The surface this binder covers is a run of beta strands and neighbouring loops, with exposed hydrophobic side chains among polar ones. It belongs to a bacterial biotin carboxyl carrier protein of acetyl-CoA carboxylase. The binder has 93 residues in three helices.

Target: MKIYKVKVNGKVYEVELEAVSESAETIKTEAAPAQAAAPKAAVSGGNAVVKAPIAGKVLSIKVKVGDVVKKGQVVAVIEAMKLENEVPSTEEGTVTEIKANVGAAVNNGDALIVLG

Starting binder: SNEDMKELRDRHEVYKIMLKRYYEKVKKMGLSKKEFKEAMEDFEEMLIKSFKELLDEIGKRSPVSLELVRLFVKNVEELEKMTEEFLEEYESQ

The two are predicted to dock like this:
């Protein structure tokens, strides 16, 4: 059995994977204070956004507005760890917007491509 | 929330693909076993760090449930297992 401690924004969670019963509930989350929640609700037929999975520099964008993208299809290349890292899409759809700029630095979570 | 769970699962799928592609690239470089291990562990560490940043960002937007943390830990463990399997495969050659 393994017990993990994960700290999220100052709160510590203790979880066990492949647990003997019950031990996975030993750590409480602090009450959620702010419900001024980020309004990033997915709408039911809404657009998907392909986000940068790591920080790095955008080397290329493999698609253009109007292209149809399948799950797992490489849509961008980000340089990190001195190597090219292909970014696969987690969604399918048609490219409606390209937000990333080739040559620019991106952070984890920055929007690269919008699918419709 | 369901959106938060989906976001974690989606990112985990991306990281699994990236880890496998990195393995396929570096195994062809003729690295020593020590160099290969270091490269794979460094890349894994970058992925896990990035994954933790996502969890932290989610926690700034909404309450983090124990279920979400459990999913995060399970997903990290799977990445670590993949790295170990790749190391074993490389060493067997």
């Amino acid at each position: 059995m393994k017990i993990y401690k994960v700290k999220v924004n100052g709160k510590v969670y203790e979880v066990e994977l492949e647990a003997v019963s019950e031990s996975a509930e030993t750590i409480k989350t602090e009450a959620a204070p702010a419900q001024a929640a980020a309004p990033k609700a997915a709408v039911s037929g809404g657009n998907a956004v392909v986000k940068a999975p790591i920080a790095g520099k955008v080397l290329s964008i493999k698609v253009k507005v109007g292209d149809v993208v399948k799950k797992g299809q490489v849509v961008a290349v980000i340089e990190a760890m001195k190597l090219e890292n292909e970014v696969p899409s987690t969604e399918e759809g048609t490219v409606t917007e390209i937000k990333a700029n080739v040559g620019a630095a991106v952070n984890n979570g920055d929007a690269l491509i919008v699918l419709g | 929330s369901n959106e938060d769970m989906k976001e974690l699962r989606d990112r985990h799928e991306v990281y699994k693909i990236m880890l496998k592609r990195y393995y396929e690239k570096v195994k062809k470089m003729g690295l020593s076993k020590k160099e290969f291990k270091e490269a794979m562990e460094d890349f894994e560490e970058m992925l896990i760090k990035s994954f933790k940043e996502l969890l932290d960002e989610i926690g700034k937007r909404s309450p983090v449930s124990l279920e979400l943390v459990r999913l995060f830990v399970k997903n990290v463990e799977e990445l670590e297992k993949m790295t170990e399997e790749f190391l074993e495969e490389y060493e067997s050659q």

All structures and binding outcomes here come from computation, not measurement. Each round swaps several binder residues together in the working design, the best so far, and is judged against it.

## Round 1

Do phenylalanine in place of Tyr22 and leucine in place of both Met46 and Glu77 make a better binder?

Prediction: Yes, and this becomes the working design. Phe22 still meets target Leu83, and Leu46 target Ile54 and Met81. Leu77 stays against target Tyr4, giving up a hydrogen bond there and contact with target Leu17. Less polar side chains may suit these greasy patches.

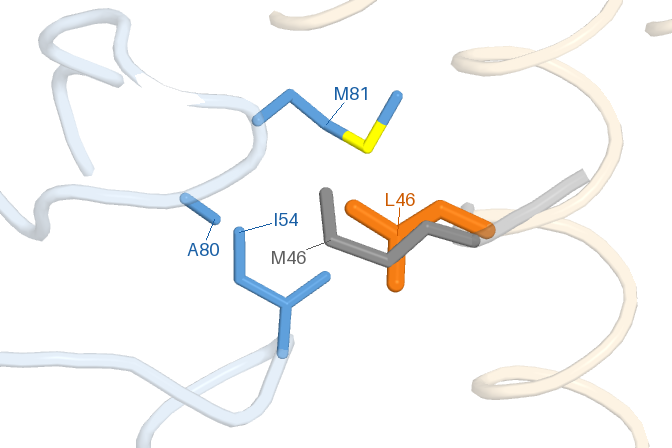
Leucine in place of Met46 beside target Ile54 and Met81, with the old side chain gray, the new orange and the target blue. Each close-up shows one of several predicted models, with close polar atoms joined by dashes; the text goes by what most predictions agree on, which may be fewer bonds.

## Round 2

Do leucine in place of Lys25, tryptophan in place of Asp42 and valine in place of Lys60 push affinity up or down?

Prediction: Down. Trp42 adds target Leu83 to its Met81 contact, and position 60 still only grazes the target. Leu25 cannot make lysine's hydrogen bond to the backbone of target Glu84, a possible cost.

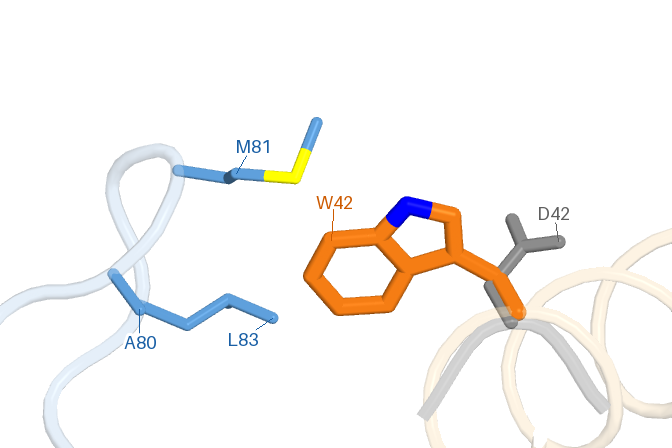
Tryptophan in place of Asp42 near target Met81 and Leu83.

## Round 3

Do tyrosine in place of Arg11, glutamate in place of Ser50 and serine in place of Arg70 favour or disfavour binding?

Prediction: They strongly disfavour it. Tyr11 trades arginine's hydrogen bonds to target Pro53 and Asn108 for one to the backbone of target Lys51. Ser70 largely lets go of target Val15, Glu16 and Leu17. Glu50 gains contacts, apparently without compensating.

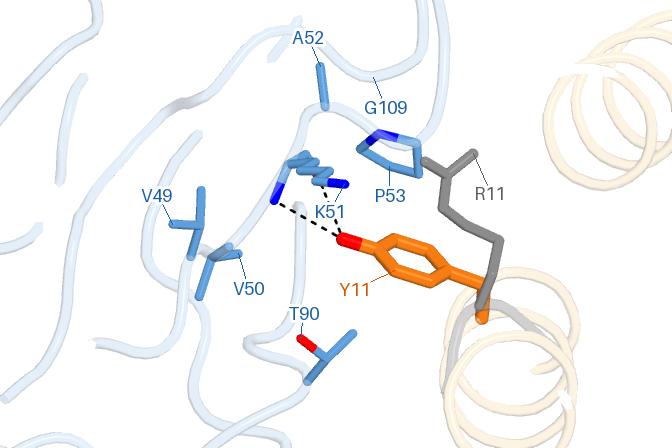
Tyrosine in place of Arg11 among target Lys51, Pro53 and Thr90.

## Round 4

Do glycine in place of Arg21, histidine in place of Lys52 and methionine in place of Leu66 sacrifice binding strength?

Prediction: No, strength improves, and all are carried forward. The salt bridge to target Glu86 disappears, so it seems dispensable. His52 keeps the hydrogen bond to the backbone of target Lys7, while the longer Met66 reaches target Val15 as well as Tyr13.

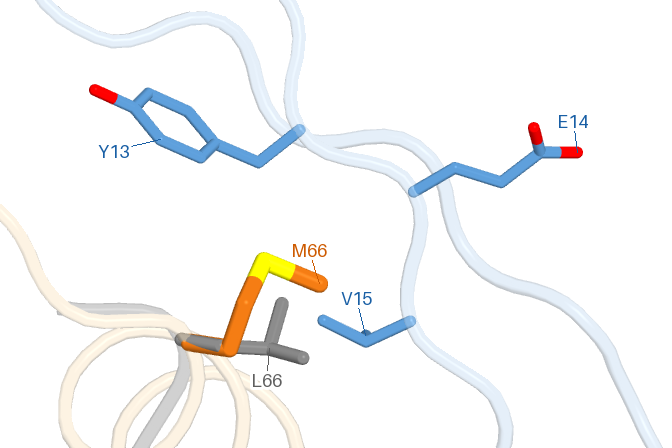
Methionine in place of Leu66 beside target Tyr13 and Val15.

## Round 5

Do glutamate in place of Asp10, methionine in place of Gly59 and isoleucine in place of Val73 make a better binder?

Prediction: No, a worse one. Glu10 leaves target Thr90 but remains near the like-charged target Glu91. Ile73 keeps valine's partners. Met59 gains target Val8 and Tyr13, yet binder Val69 loses target Val6 and Tyr13, perhaps displaced by the added bulk.

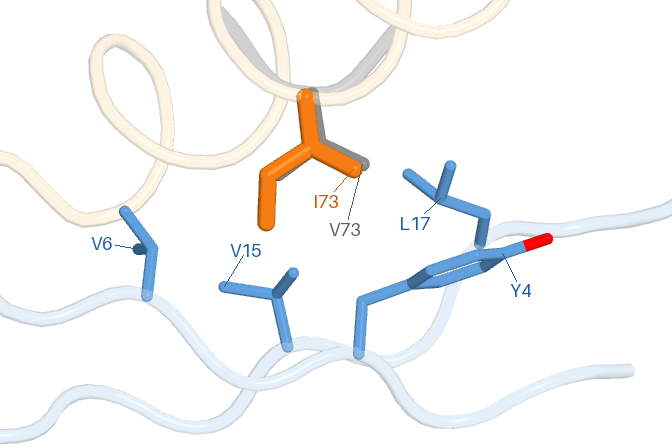
Isoleucine in place of Val73 among target Tyr4, Val15 and Leu17.

## Round 6

Which way do tryptophan in place of Tyr15, proline in place of Asp56 and leucine in place of Phe72 move affinity?

Prediction: Far down. Trp15 holds target Pro53, but binder Arg11 loses it. Pro56, a poor fit for a helix, drops the hydrogen bonds to target Asn9, and the smaller Leu72 loses target Val6.

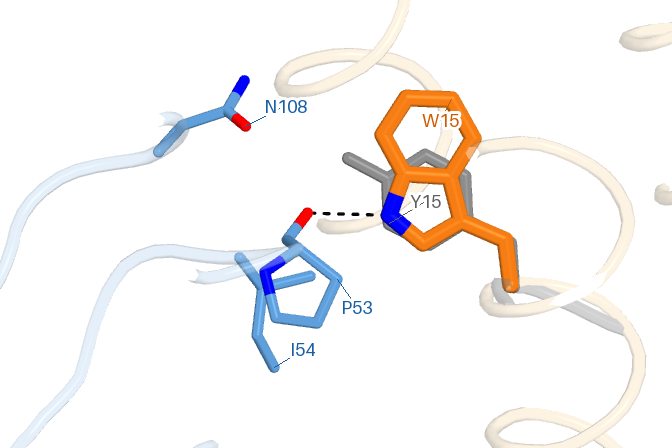
Tryptophan in place of Tyr15 near target Pro53, with the old binder laid onto the new pose.

## Round 7

Is binding favoured or disfavoured by leucine in place of Ser50, aspartate in place of Leu55 and valine in place of Asp56?

Prediction: Heavily disfavoured, and the binder shifts. Leu50 touches target Ile54 but loses the backbone hydrogen bond to target Asn108. Asp55 leaves target Val8, an unsuitable partner for a charge, and Val56 leaves target Asn9.

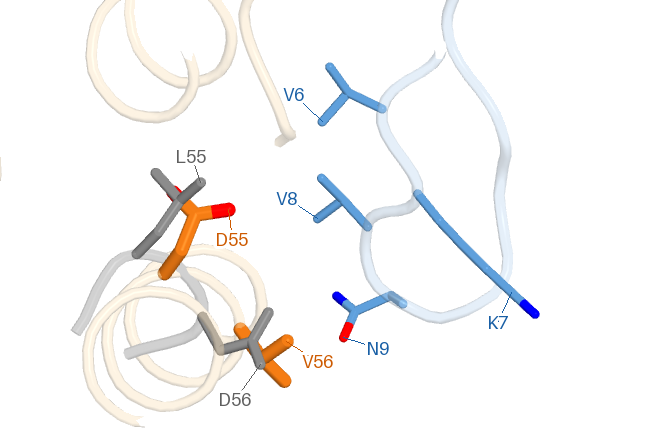
Aspartate in place of Leu55 and valine in place of Asp56 near target Val8 and Asn9.

## Round 8

Is strength sacrificed with leucine in place of Glu3, methionine in place of Ala39, glutamate in place of Asp56 and arginine in place of Lys60?

Prediction: No, it improves, giving a new working design. Glu56 keeps the hydrogen bonds to target Asn9 and adds contact with target Val8, while Arg60 now hydrogen-bonds to that asparagine too. These longer polar side chains may fit the loop better. Met39 only brushes the target, and Leu3 stays clear.

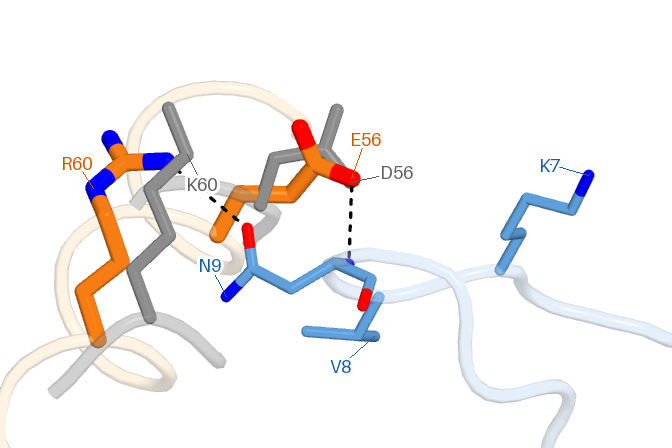
Glutamate in place of Asp56 and arginine in place of Lys60 beside target Val8 and Asn9.

## Round 9

Do histidine in place of Arg11, threonine in place of Phe43 and isoleucine in place of Leu77 make a better binder?

Prediction: No, a far worse one. His11 seems too short to bridge target Pro53 and Asn108, and Thr43 loses the ring's contacts with target Met81 and Asn85. Ile77 still rests on target Tyr4.

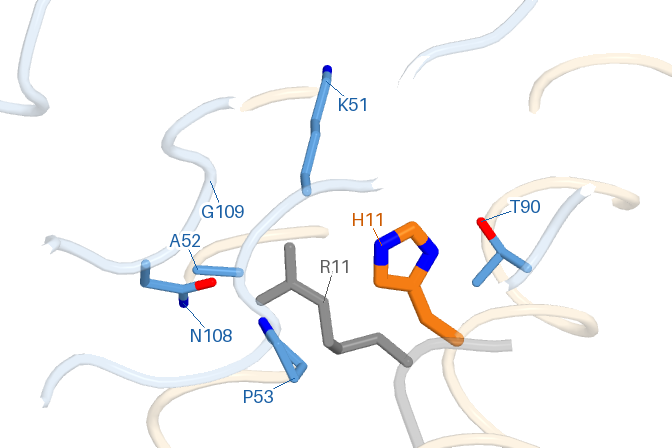
Histidine in place of Arg11 near target Pro53, Thr90 and Asn108.

## Round 10

Do arginine in place of Leu3, valine in place of Ile17 and leucine in place of Val64 raise or lower affinity?

Prediction: Neither, it seems, so the working design stands. Arg3 is off the interface, and Val17 keeps target Pro88. Leu64 adds target Val8, perhaps offset by binder Met66 losing target Tyr13 and binder Glu56 losing a hydrogen bond.

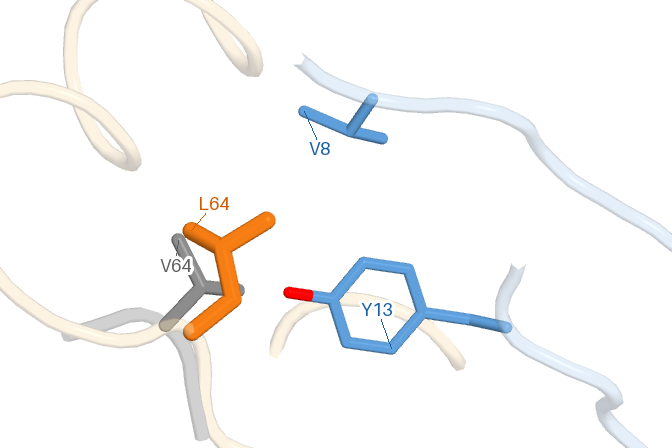
Leucine in place of Val64 beside target Val8 and Tyr13.

## Round 11

Do histidine in place of Leu3, phenylalanine in place of Ile17 and methionine in place of Val26 favour or disfavour binding?

Prediction: They do neither, and are not kept. Phe17 extends from target Pro88 to Val74 and Glu86 without evident benefit. Positions 3 and 26 still have little or no contact.

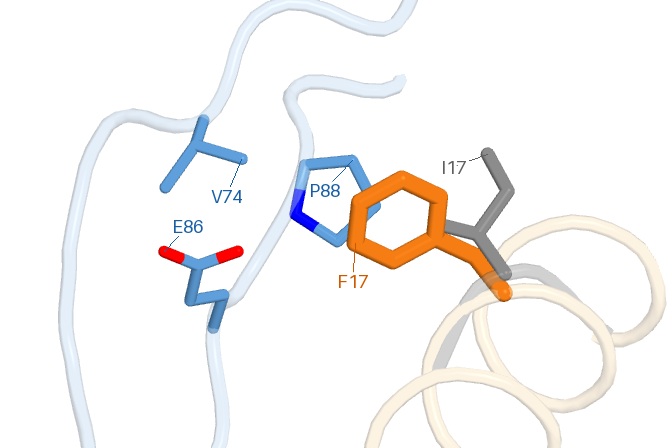
Phenylalanine in place of Ile17 among target Val74, Glu86 and Pro88.

## Round 12

Do proline in place of Lys6, lysine in place of Leu46 and arginine in place of Lys74 cost binding strength?

Prediction: No, strength is about preserved, and the working design stays. Pro6 forfeits the salt bridge to target Glu91. Lys46 retains target Ile54 and Met81, probably through its hydrocarbon stem, and hydrogen-bonds to the backbone of target Ala55. Arg74 settles against target Leu17. Gains and losses may cancel.

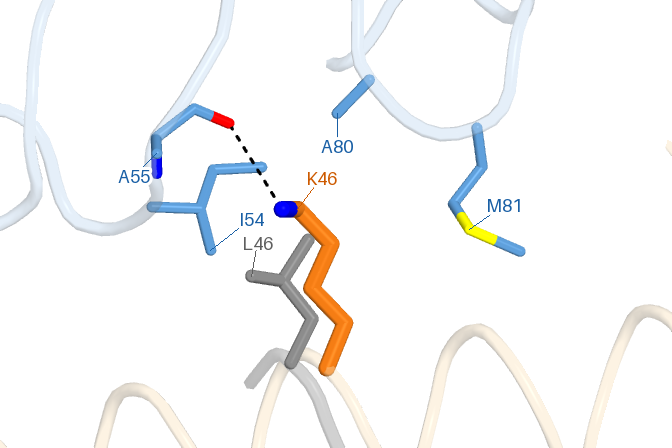
Lysine in place of Leu46 among target Ile54, Ala55 and Met81.

## Round 13

Do glutamate in place of Leu3, isoleucine in place of Val64 and lysine in place of Met66 make a better binder?

Prediction: No, it is much the same, and none is kept. Ile64 adds target Val8, while Lys66 keeps target Val15 but loses Tyr13, possibly an even trade. Glu3 makes no lasting contact.

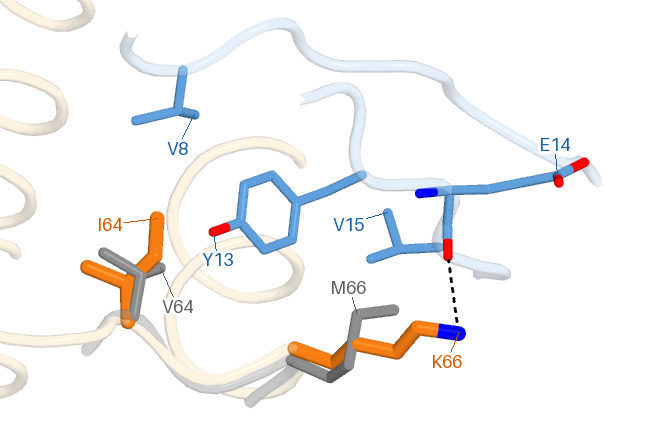
Isoleucine in place of Val64 and lysine in place of Met66 near target Val8, Tyr13 and Val15.

## Round 14

Does affinity go up or down with tryptophan in place of Ile17, serine in place of Lys25, isoleucine in place of Met29 and tyrosine in place of Ser50?

Prediction: Sharply down. The binder cannot be placed reliably, so contacts offer no explanation. Bulky rings might crowd the spots where Ile17 met target Pro88 and Ser50 met target Asn108.

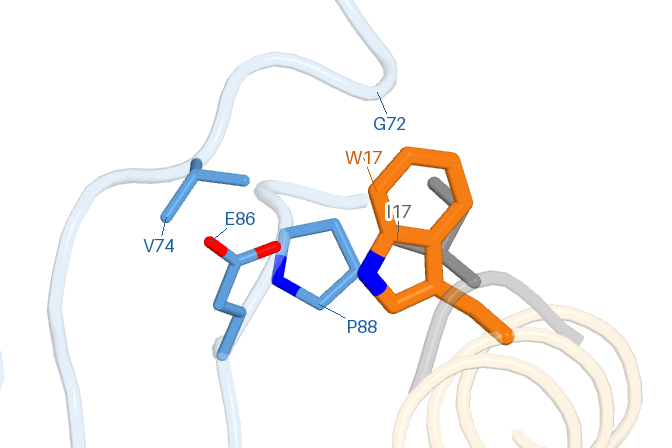
Tryptophan in place of Ile17 near target Val74 and Pro88.

## Round 15

Do threonine in place of Asp10, isoleucine in place of Met18 and arginine in place of Gly59 favour or disfavour binding?

Prediction: They disfavour it. Thr10 removes a like-charge pairing with target Glu91, but binder Lys6 loses its salt bridge there. Arg59 reaches target Leu17. The shorter Ile18 loses target Ile54, as does binder Leu46, possibly weakening that hydrophobic patch.

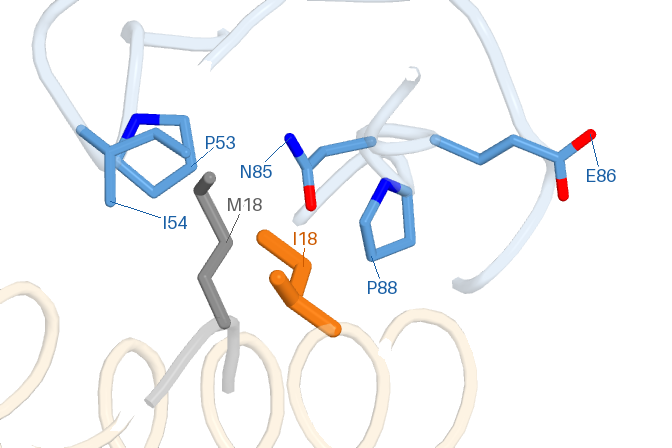
Isoleucine in place of Met18 near target Pro53 and Ile54.

## Round 16

Do methionine in place of both Ser1 and Leu55, alanine in place of Arg11 and phenylalanine in place of Asp42 sacrifice strength?

Prediction: Yes, a great deal. Phe42 and Met55 keep target Met81 and Val8 respectively, and Met1 stays clear. Ala11 loses all of arginine's contacts, the likeliest cause.

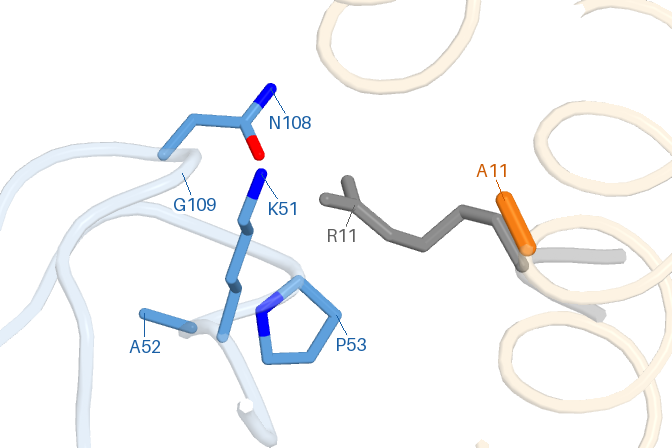
Alanine in place of Arg11 near target Pro53 and Asn108.

## What this target wants

The best design combines the swaps of rounds 1, 4 and 8, and is predicted to bind far better than the start.

Final binder: SNLDMKELRDRHEVYKIMLKGFYEKVKKMGLSKKEFKEMMEDFEELLIKSFHELLEEIGRRSPVSMELVRLFVKNVLELEKMTEEFLEEYESQ

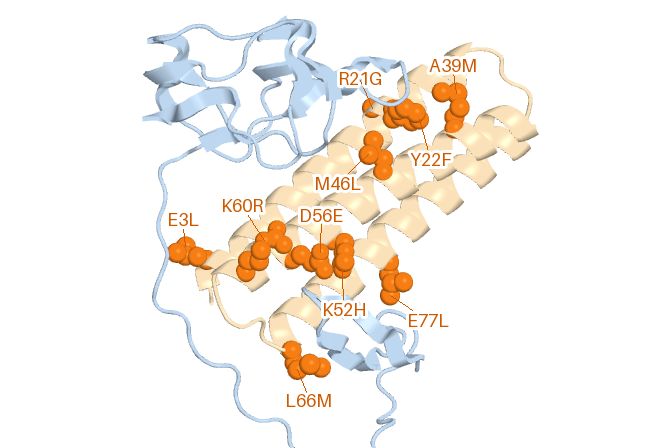
The final complex, target pale blue and binder pale orange, with side chains that differ from the start as orange spheres.

No swap was tested alone, so these preferences are inferred. The predictions favour arginine at binder position 11, bridging the backbone of target Pro53 and Asn108, and a long acidic residue at 56 with arginine at 60, both hydrogen-bonding to target Asn9.

They also favour hydrophobic cover: binder Tyr15, Met18, Phe22, Phe43 and Leu46 over target Pro53, Ile54, Met81 and Leu83, and binder Leu55, Met66, Val69, Phe72, Val73 and Leu77 along the target strands carrying Tyr4, Val6, Val8, Tyr13 and Val15. Binder positions 3 and 64 tolerate several residues, and 17 accepts valine or phenylalanine.

The predictions argue against replacing binder Arg11, enlarging Ser50 or Gly59, putting a charge at 55, or using proline or valine at 56. Extra contacts alone do not reliably improve predicted binding.